A tyrosine on a target helix sits amid the aliphatic side chains of this site, with two leucines of the starting minibinder resting against it. The target is a DUF3717 domain-containing protein from an unclassified Duganella, possibly just one domain of it.

Target sequence: MSERIEVLQLEAWINRLRAAQPPEAAELSEPLQVLAELYGRMIYAGQSAVELADLGEAQRALLRRLAADAPAMGPT

Starting binder, 74 residues: MTDEEAKEIIKNMSDEELDEFIKMLEEPAKKAPLLKEIVKELKEYQKNPEGKKELKEVLIAWPGLFKTFLKAMQ

Co-folded model of the target and the binder:
Amino acid sequence: MSERIEVLQLEAWINRLRAAQPPEAAELSEPLQVLAELYGRMIYAGQSAVELADLGEAQRALLRRLAADAPAMGPT
Amino acid sequence: MTDEEAKEIIKNMSDEELDEFIKMLEEPAKKAPLLKEIVKELKEYQKNPEGKKELKEVLIAWPGLFKTFLKAMQ
Repeated sequence: MSERIEVLQLEAWINRLRAAQPPEAAELSEPLQVLAELYGRMIYAGQSAVELADLGEAQRALLRRLAADAPAMGPT
Repeated sequence: MTDEEAKEIIKNMSDEELDEFIKMLEEPAKKAPLLKEIVKELKEYQKNPEGKKELKEVLIAWPGLFKTFLKAMQ
């Protein structure tokens, strides 16, 4: 991962998290809300990609986990 | 803008403001498949004069997504 995120990659993560969320959930999960905000900002600005260095620390931490951690069934 | 502020703005939109908002999303949606799907759903509700409540419910489900667009509209 080259420390930048393309908008289509962001959509793939959003769709993955949406599919994992229970259908009865009343609100988007916290990770989904973070991704959705970034997604909207990128689309409005016409950006196809964003550098992680330009993001807040919480956004960077989440995106790095999604890029690196495929087996997120929990560490137990 | 907070997610709660965004939801409140959406809840208070007039029918005319909602139509303008959806129109503003059309061009960005062309290059963003997820946004395109959401806009398609919004347009489905827009066809029905009684669908404005459901339209708002879709928008407030995504307050983070729409925050930047809402700021631009204001």

All structures and binding effects here are computed, and none has been measured.

That tyrosine is the target's Tyr39, and the leucines are Leu35 in binder helix 3 and Leu65 in binder helix 4. These two helices supply most of the starting interface. Each round makes one edit to the baseline, the best design so far.

## Round 1: A72E

Binder Ala72, in helix 4, lies against target Tyr44. With glutamate there the design ranks about the same, and the baseline stands. Glu72 keeps the contact, probably through its methylenes, and a new salt bridge from binder Lys7 to target Glu27 brings no evident benefit.

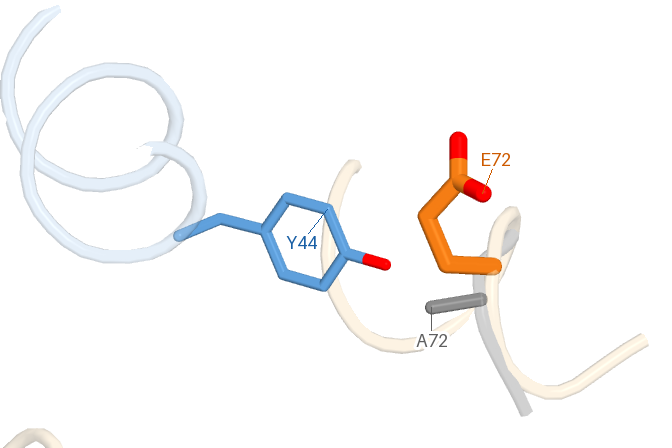
A72E beside target Tyr44, with the old side chain gray, the new one orange and target residues blue. Each close-up shows one of several predicted models, with close polar atoms joined by dashes; only those that persist from model to model count as bonds in the text.

## Round 2: P63R

Pro63, in binder helix 4, has no steady partner on the target. Arginine in its place gives a better predicted binder, and P63R is carried forward.

Arg63 forms a salt bridge with target Glu27 and leans on Gln33. The backbones of binder Ala61 and Gly64 also gain hydrogen bonds to that glutamine, and binder Leu65 reaches target Gly40. The charge pair is a likely cause, though removing proline may also let the helix settle differently.

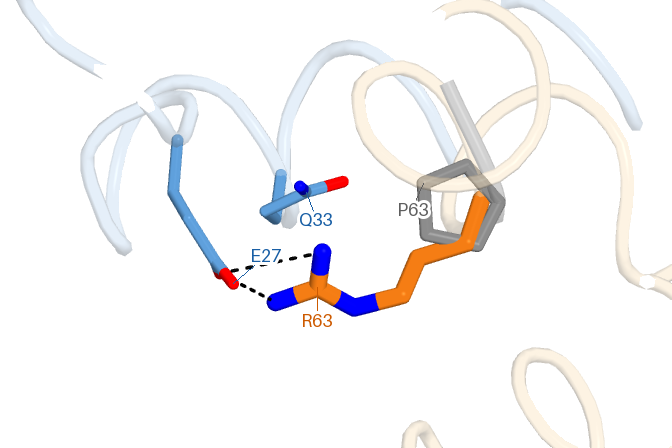
P63R with target Glu27 and Gln33.

## Round 3: T68A

Binder Thr68 touches target Arg41 and Tyr44 from helix 4. The predicted effect of trimming it to alanine is neutral, so threonine stays. Ala68 reaches both partners, which suggests that the threonine's hydroxyl and methyl groups add little.

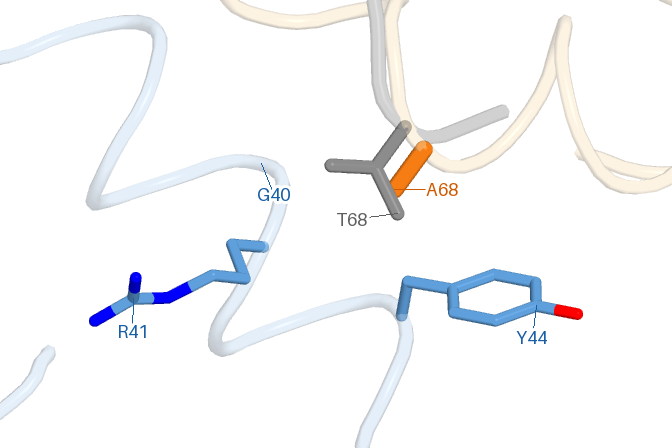
T68A with target Gly40, Arg41 and Tyr44.

## Round 4: P33K

Lysine replaces binder Pro33, which sits against target Glu11 early in helix 3. The ranking hardly moves, and the edit is dropped. Lys33 makes a backbone hydrogen bond to Glu11 but no salt bridge, so one modest contact seems to replace another.

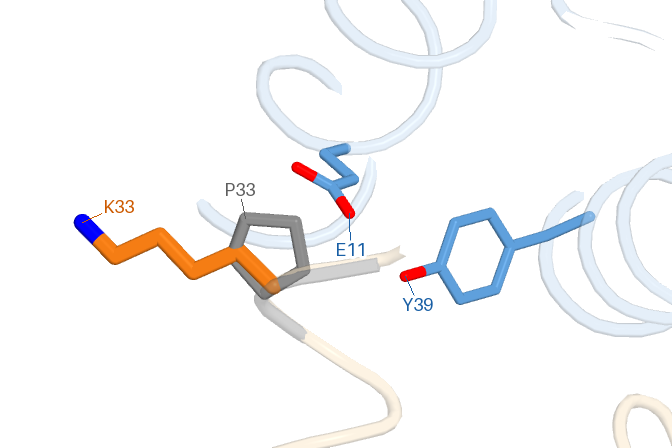
P33K with target Glu11 and Tyr39.

## Round 5: E37S

The binder's own Glu37, in helix 3, forms a salt bridge with target Arg18. A serine here is neither superior nor inferior by the score, and the baseline is unchanged. Ser37 has no lasting target contact. The bridge is apparently worth little, as is common when water competes for both charges.

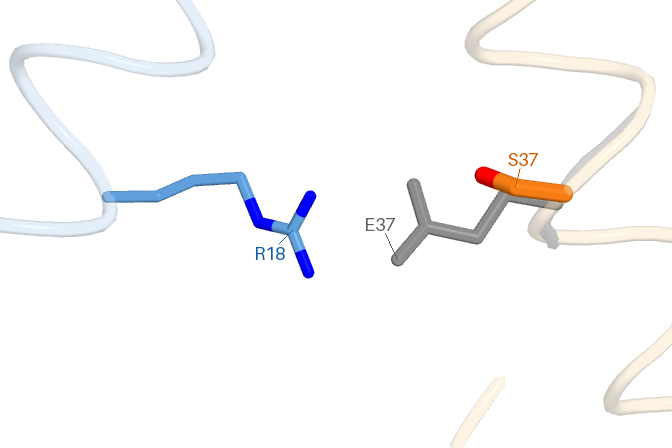
Binder edit E37S with target Arg18.

## Round 6: W62V

From helix 4, binder Trp62 spans target Ile14, Arg18, Leu28 and Ala36. Exchanging it for valine is predicted to destabilize the complex, so tryptophan remains.

Val62 reaches only Leu28. New backbone hydrogen bonds, from binder Ala61 to target Leu28 and binder Arg63 to target Gln33, do not compensate. Valine is presumably too small to cover the surface that the indole ring buries.

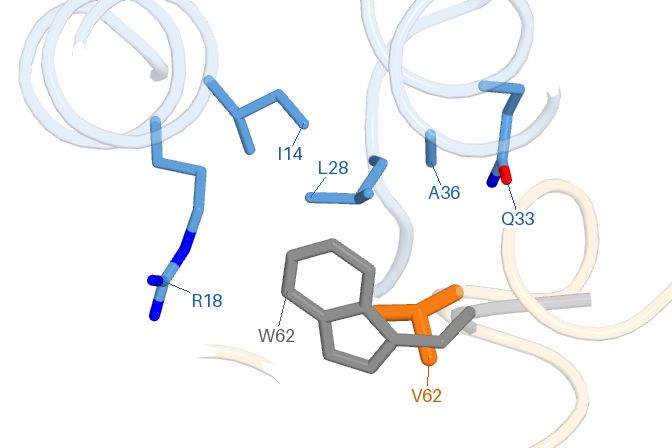
W62V with target Ile14, Arg18, Leu28, Gln33 and Ala36.

## Round 7: P33R

Binder Pro33, still resting on target Glu11, now becomes arginine. The design ranks level with the baseline and is set aside. Like lysine, arginine makes a backbone hydrogen bond to Glu11 without pairing charges, perhaps because the side chain points the wrong way.

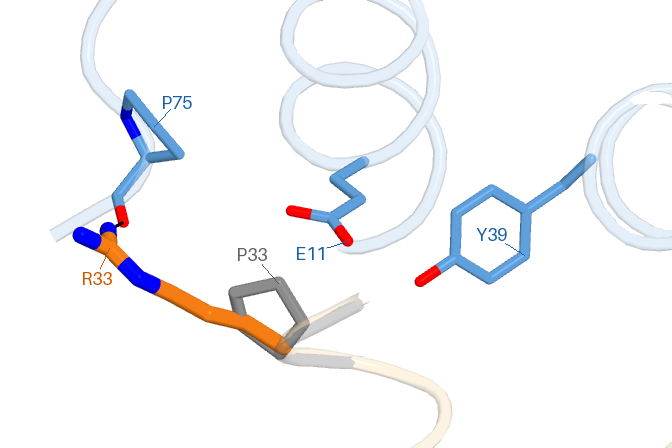
P33R with target Glu11, Tyr39 and Pro75.

## Round 8: G64H

Gly64, in binder helix 4, meets target Gln33 through a backbone hydrogen bond. Histidine here is superior by the score, and G64H joins the baseline.

His64 lies against Gln33 in place of that bond, while binder Ala61 and Arg63 lose their contacts with the glutamine. Covering Gln33 with a ring may be worth more than those interactions, and replacing glycine may also steady the helix.

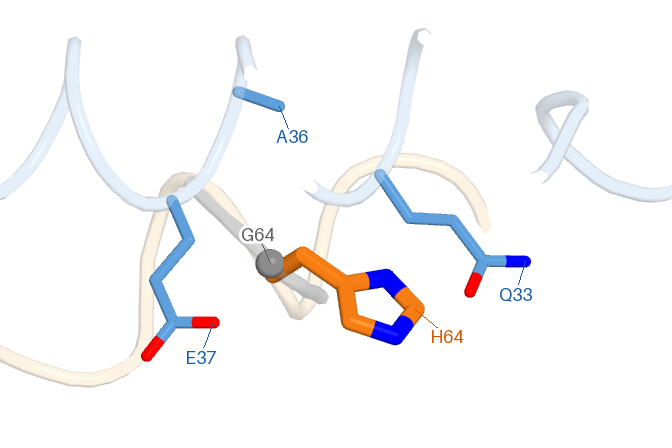
G64H with target Gln33, Ala36 and Glu37.

## Round 9: A32S

Binder Ala32, in the loop before helix 3, touches target Ile43. Serine makes no appreciable difference to the ranking and is not kept.

Ser32 holds on to Ile43 and adds a hydrogen bond to target Tyr39. However, binder Leu35 loses both its hydrogen bond and its packing with that tyrosine, and binder Pro33 leaves target Leu8. The gain and losses may cancel.

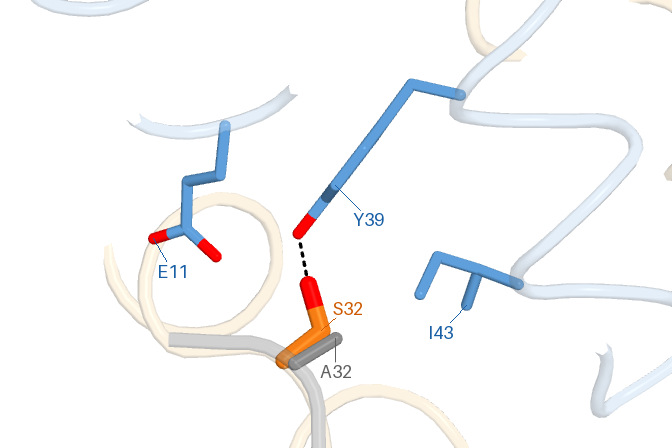
A32S with target Glu11, Tyr39 and Ile43.

## Round 10: A61K

Ala61, in binder helix 4, only grazes Ala26 and Leu28 in a target loop. The predicted effect of lysine is positive, and A61K enters the baseline.

Lys61 settles against Leu28, and binder His64 gains contact with target Glu37. No new salt bridge appears, so the lysine's long aliphatic stem may be what helps. The gain comes despite lost packing of binder Pro33, Leu35 and Phe69 against target Leu8, Tyr39 and Ile43, respectively.

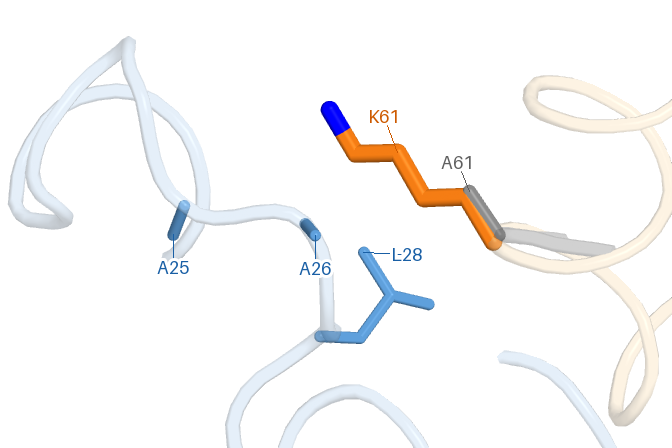
A61K with target Ala25, Ala26 and Leu28.

## Round 11: L35K

Binder Leu35 now holds target Tyr39 only by a backbone hydrogen bond. With lysine the design ranks worse, and leucine is retained.

Lys35 keeps the bond and adds packing against target Tyr39 and Ile43, so the contacts do not explain the result. Possibly a charge is costly beside these nonpolar surfaces, or the leucine supports the binder's own core.

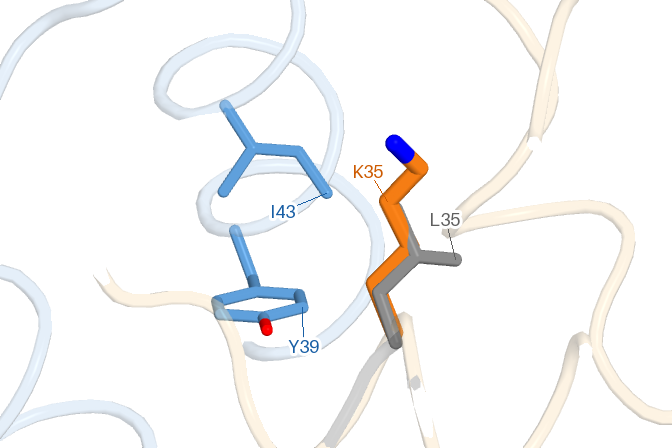
L35K with target Tyr39 and Ile43.

## Round 12: L65I

Binder Leu65 lies across target Ala36, Tyr39 and Gly40. Its isomer isoleucine yields a poorer predicted binder and is discarded.

Ile65 misses Gly40, and binder Trp62 loses Ala36, although binder His64 and Phe69 pick up target Ala36 and Ile43, respectively. Branching next to the backbone probably fits this patch less well and displaces the neighbouring tryptophan.

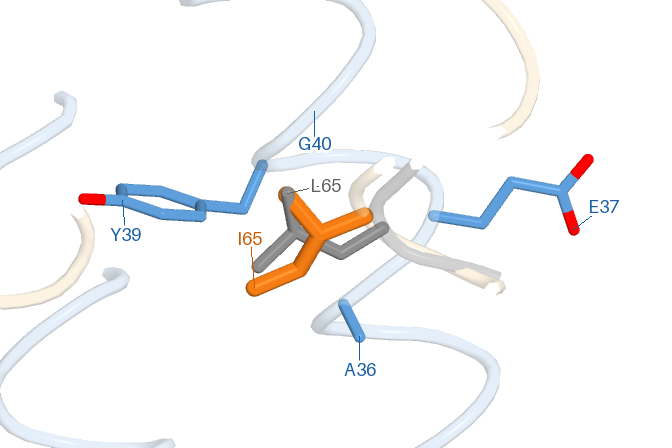
L65I with target Ala36, Glu37, Tyr39 and Gly40.

## Round 13: W62V

Valine again replaces binder Trp62, which still covers target Ile14, Arg18, Leu28 and Ala36 in a baseline that now includes A61K+G64H. The variant is inferior by the score and goes no further.

Val62 scarcely reaches Leu28, and binder Lys61 loses it. Gains elsewhere, including a hydrogen bond from binder His64 to target Gln33, fall short. The indole seems both to fill the site and to help position its neighbour.

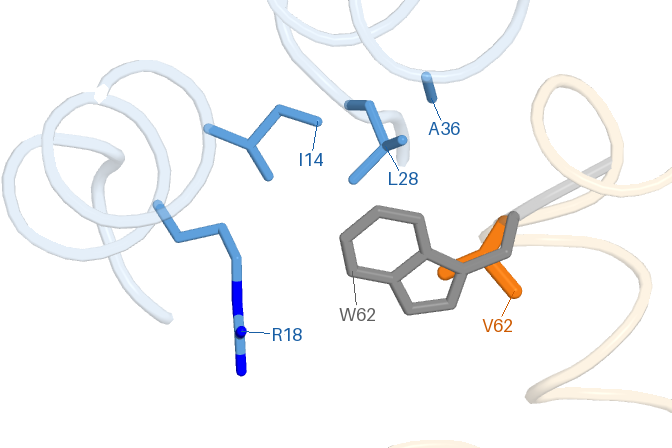
W62V with target Ile14, Arg18, Leu28 and Ala36.

## Round 14: T68A

Binder Thr68, by now touching only target Tyr44, is shortened to alanine once more. Predicted binding is essentially unchanged, and the baseline holds. Ala68 keeps the contact, and binder Lys67 adds packing against target Glu37. A small side chain again appears sufficient.

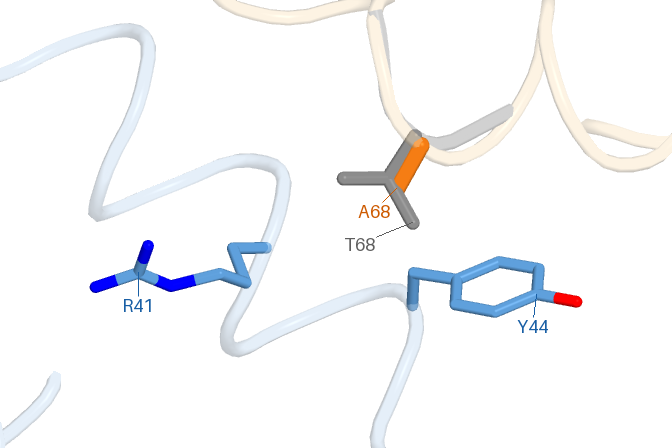
T68A with target Arg41 and Tyr44.

## Round 15: A32S

Serine is tried on the current baseline at binder Ala32, which still contacts target Ile43. The two designs rank alike, so alanine stays. Ser32 keeps Ile43 and bonds to target Tyr39 while binder Leu35 loses its backbone bond there, suggesting that the tyrosine merely swaps partners.

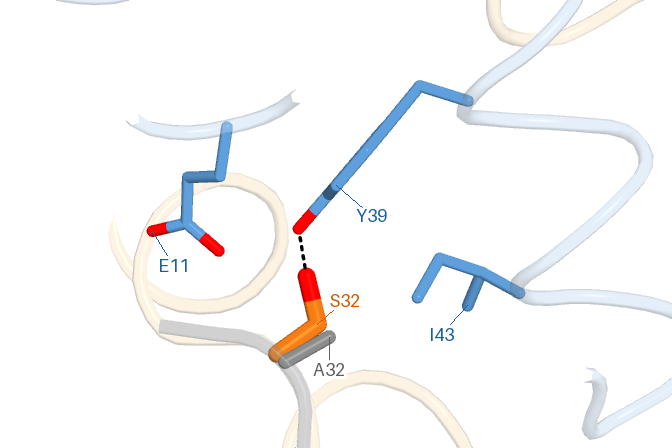
A32S with target Glu11, Tyr39 and Ile43.

## Round 16: L65F

Phenylalanine replaces binder Leu65 over target Ala36, Tyr39 and Gly40. The predicted effect is negative, and leucine is kept.

Phe65 has the same partners, and binder Lys61 and Phe69 gain target Ala26 and Ile43, respectively. But binder Leu35 loses its bond to Tyr39, and binder His64 parts from target Glu37. The larger ring may shift how the helices sit on the target.

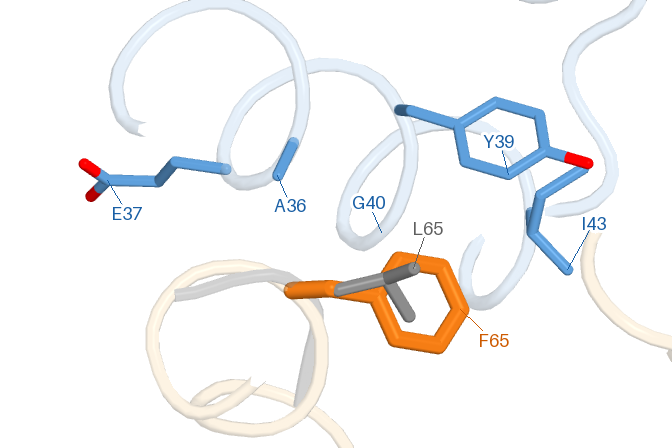
L65F with target Ala36, Glu37, Tyr39, Gly40 and Ile43.

## The final design

The best design is A61K+P63R+G64H. It ranks far better than the start, and its interface is predicted with confidence.

Final sequence: MTDEEAKEIIKNMSDEELDEFIKMLEEPAKKAPLLKEIVKELKEYQKNPEGKKELKEVLIKWRHLFKTFLKAMQ

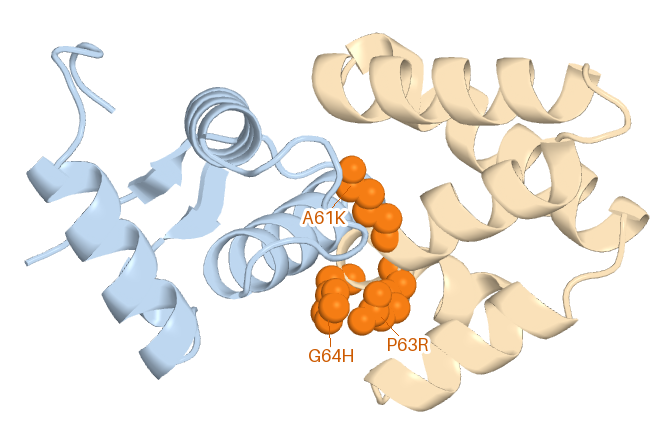
The final complex, with the target pale blue, the binder pale orange and the side chains that differ from the start as orange spheres.

## What this target wants

The predictions favor an interface carried by binder positions 61 to 65. Position 62 wants a broad side chain such as tryptophan across target Ile14, Arg18, Leu28 and Ala36, and position 65 prefers leucine over target Ala36, Tyr39 and Gly40. Around them, the favored residues are lysine at 61 against target Leu28, arginine at 63 paired with target Glu27, and histidine at 64 on target Gln33 and Glu37.

Binder Leu34, Lys67 and Phe69 also contact the target, but their importance is untested. The edits tried at binder positions 32, 33, 37, 68 and 72 make little predicted difference. The predictions argue against shrinking Trp62 to valine, putting lysine at 35, or using isoleucine or phenylalanine at 65, even when new contacts come with them.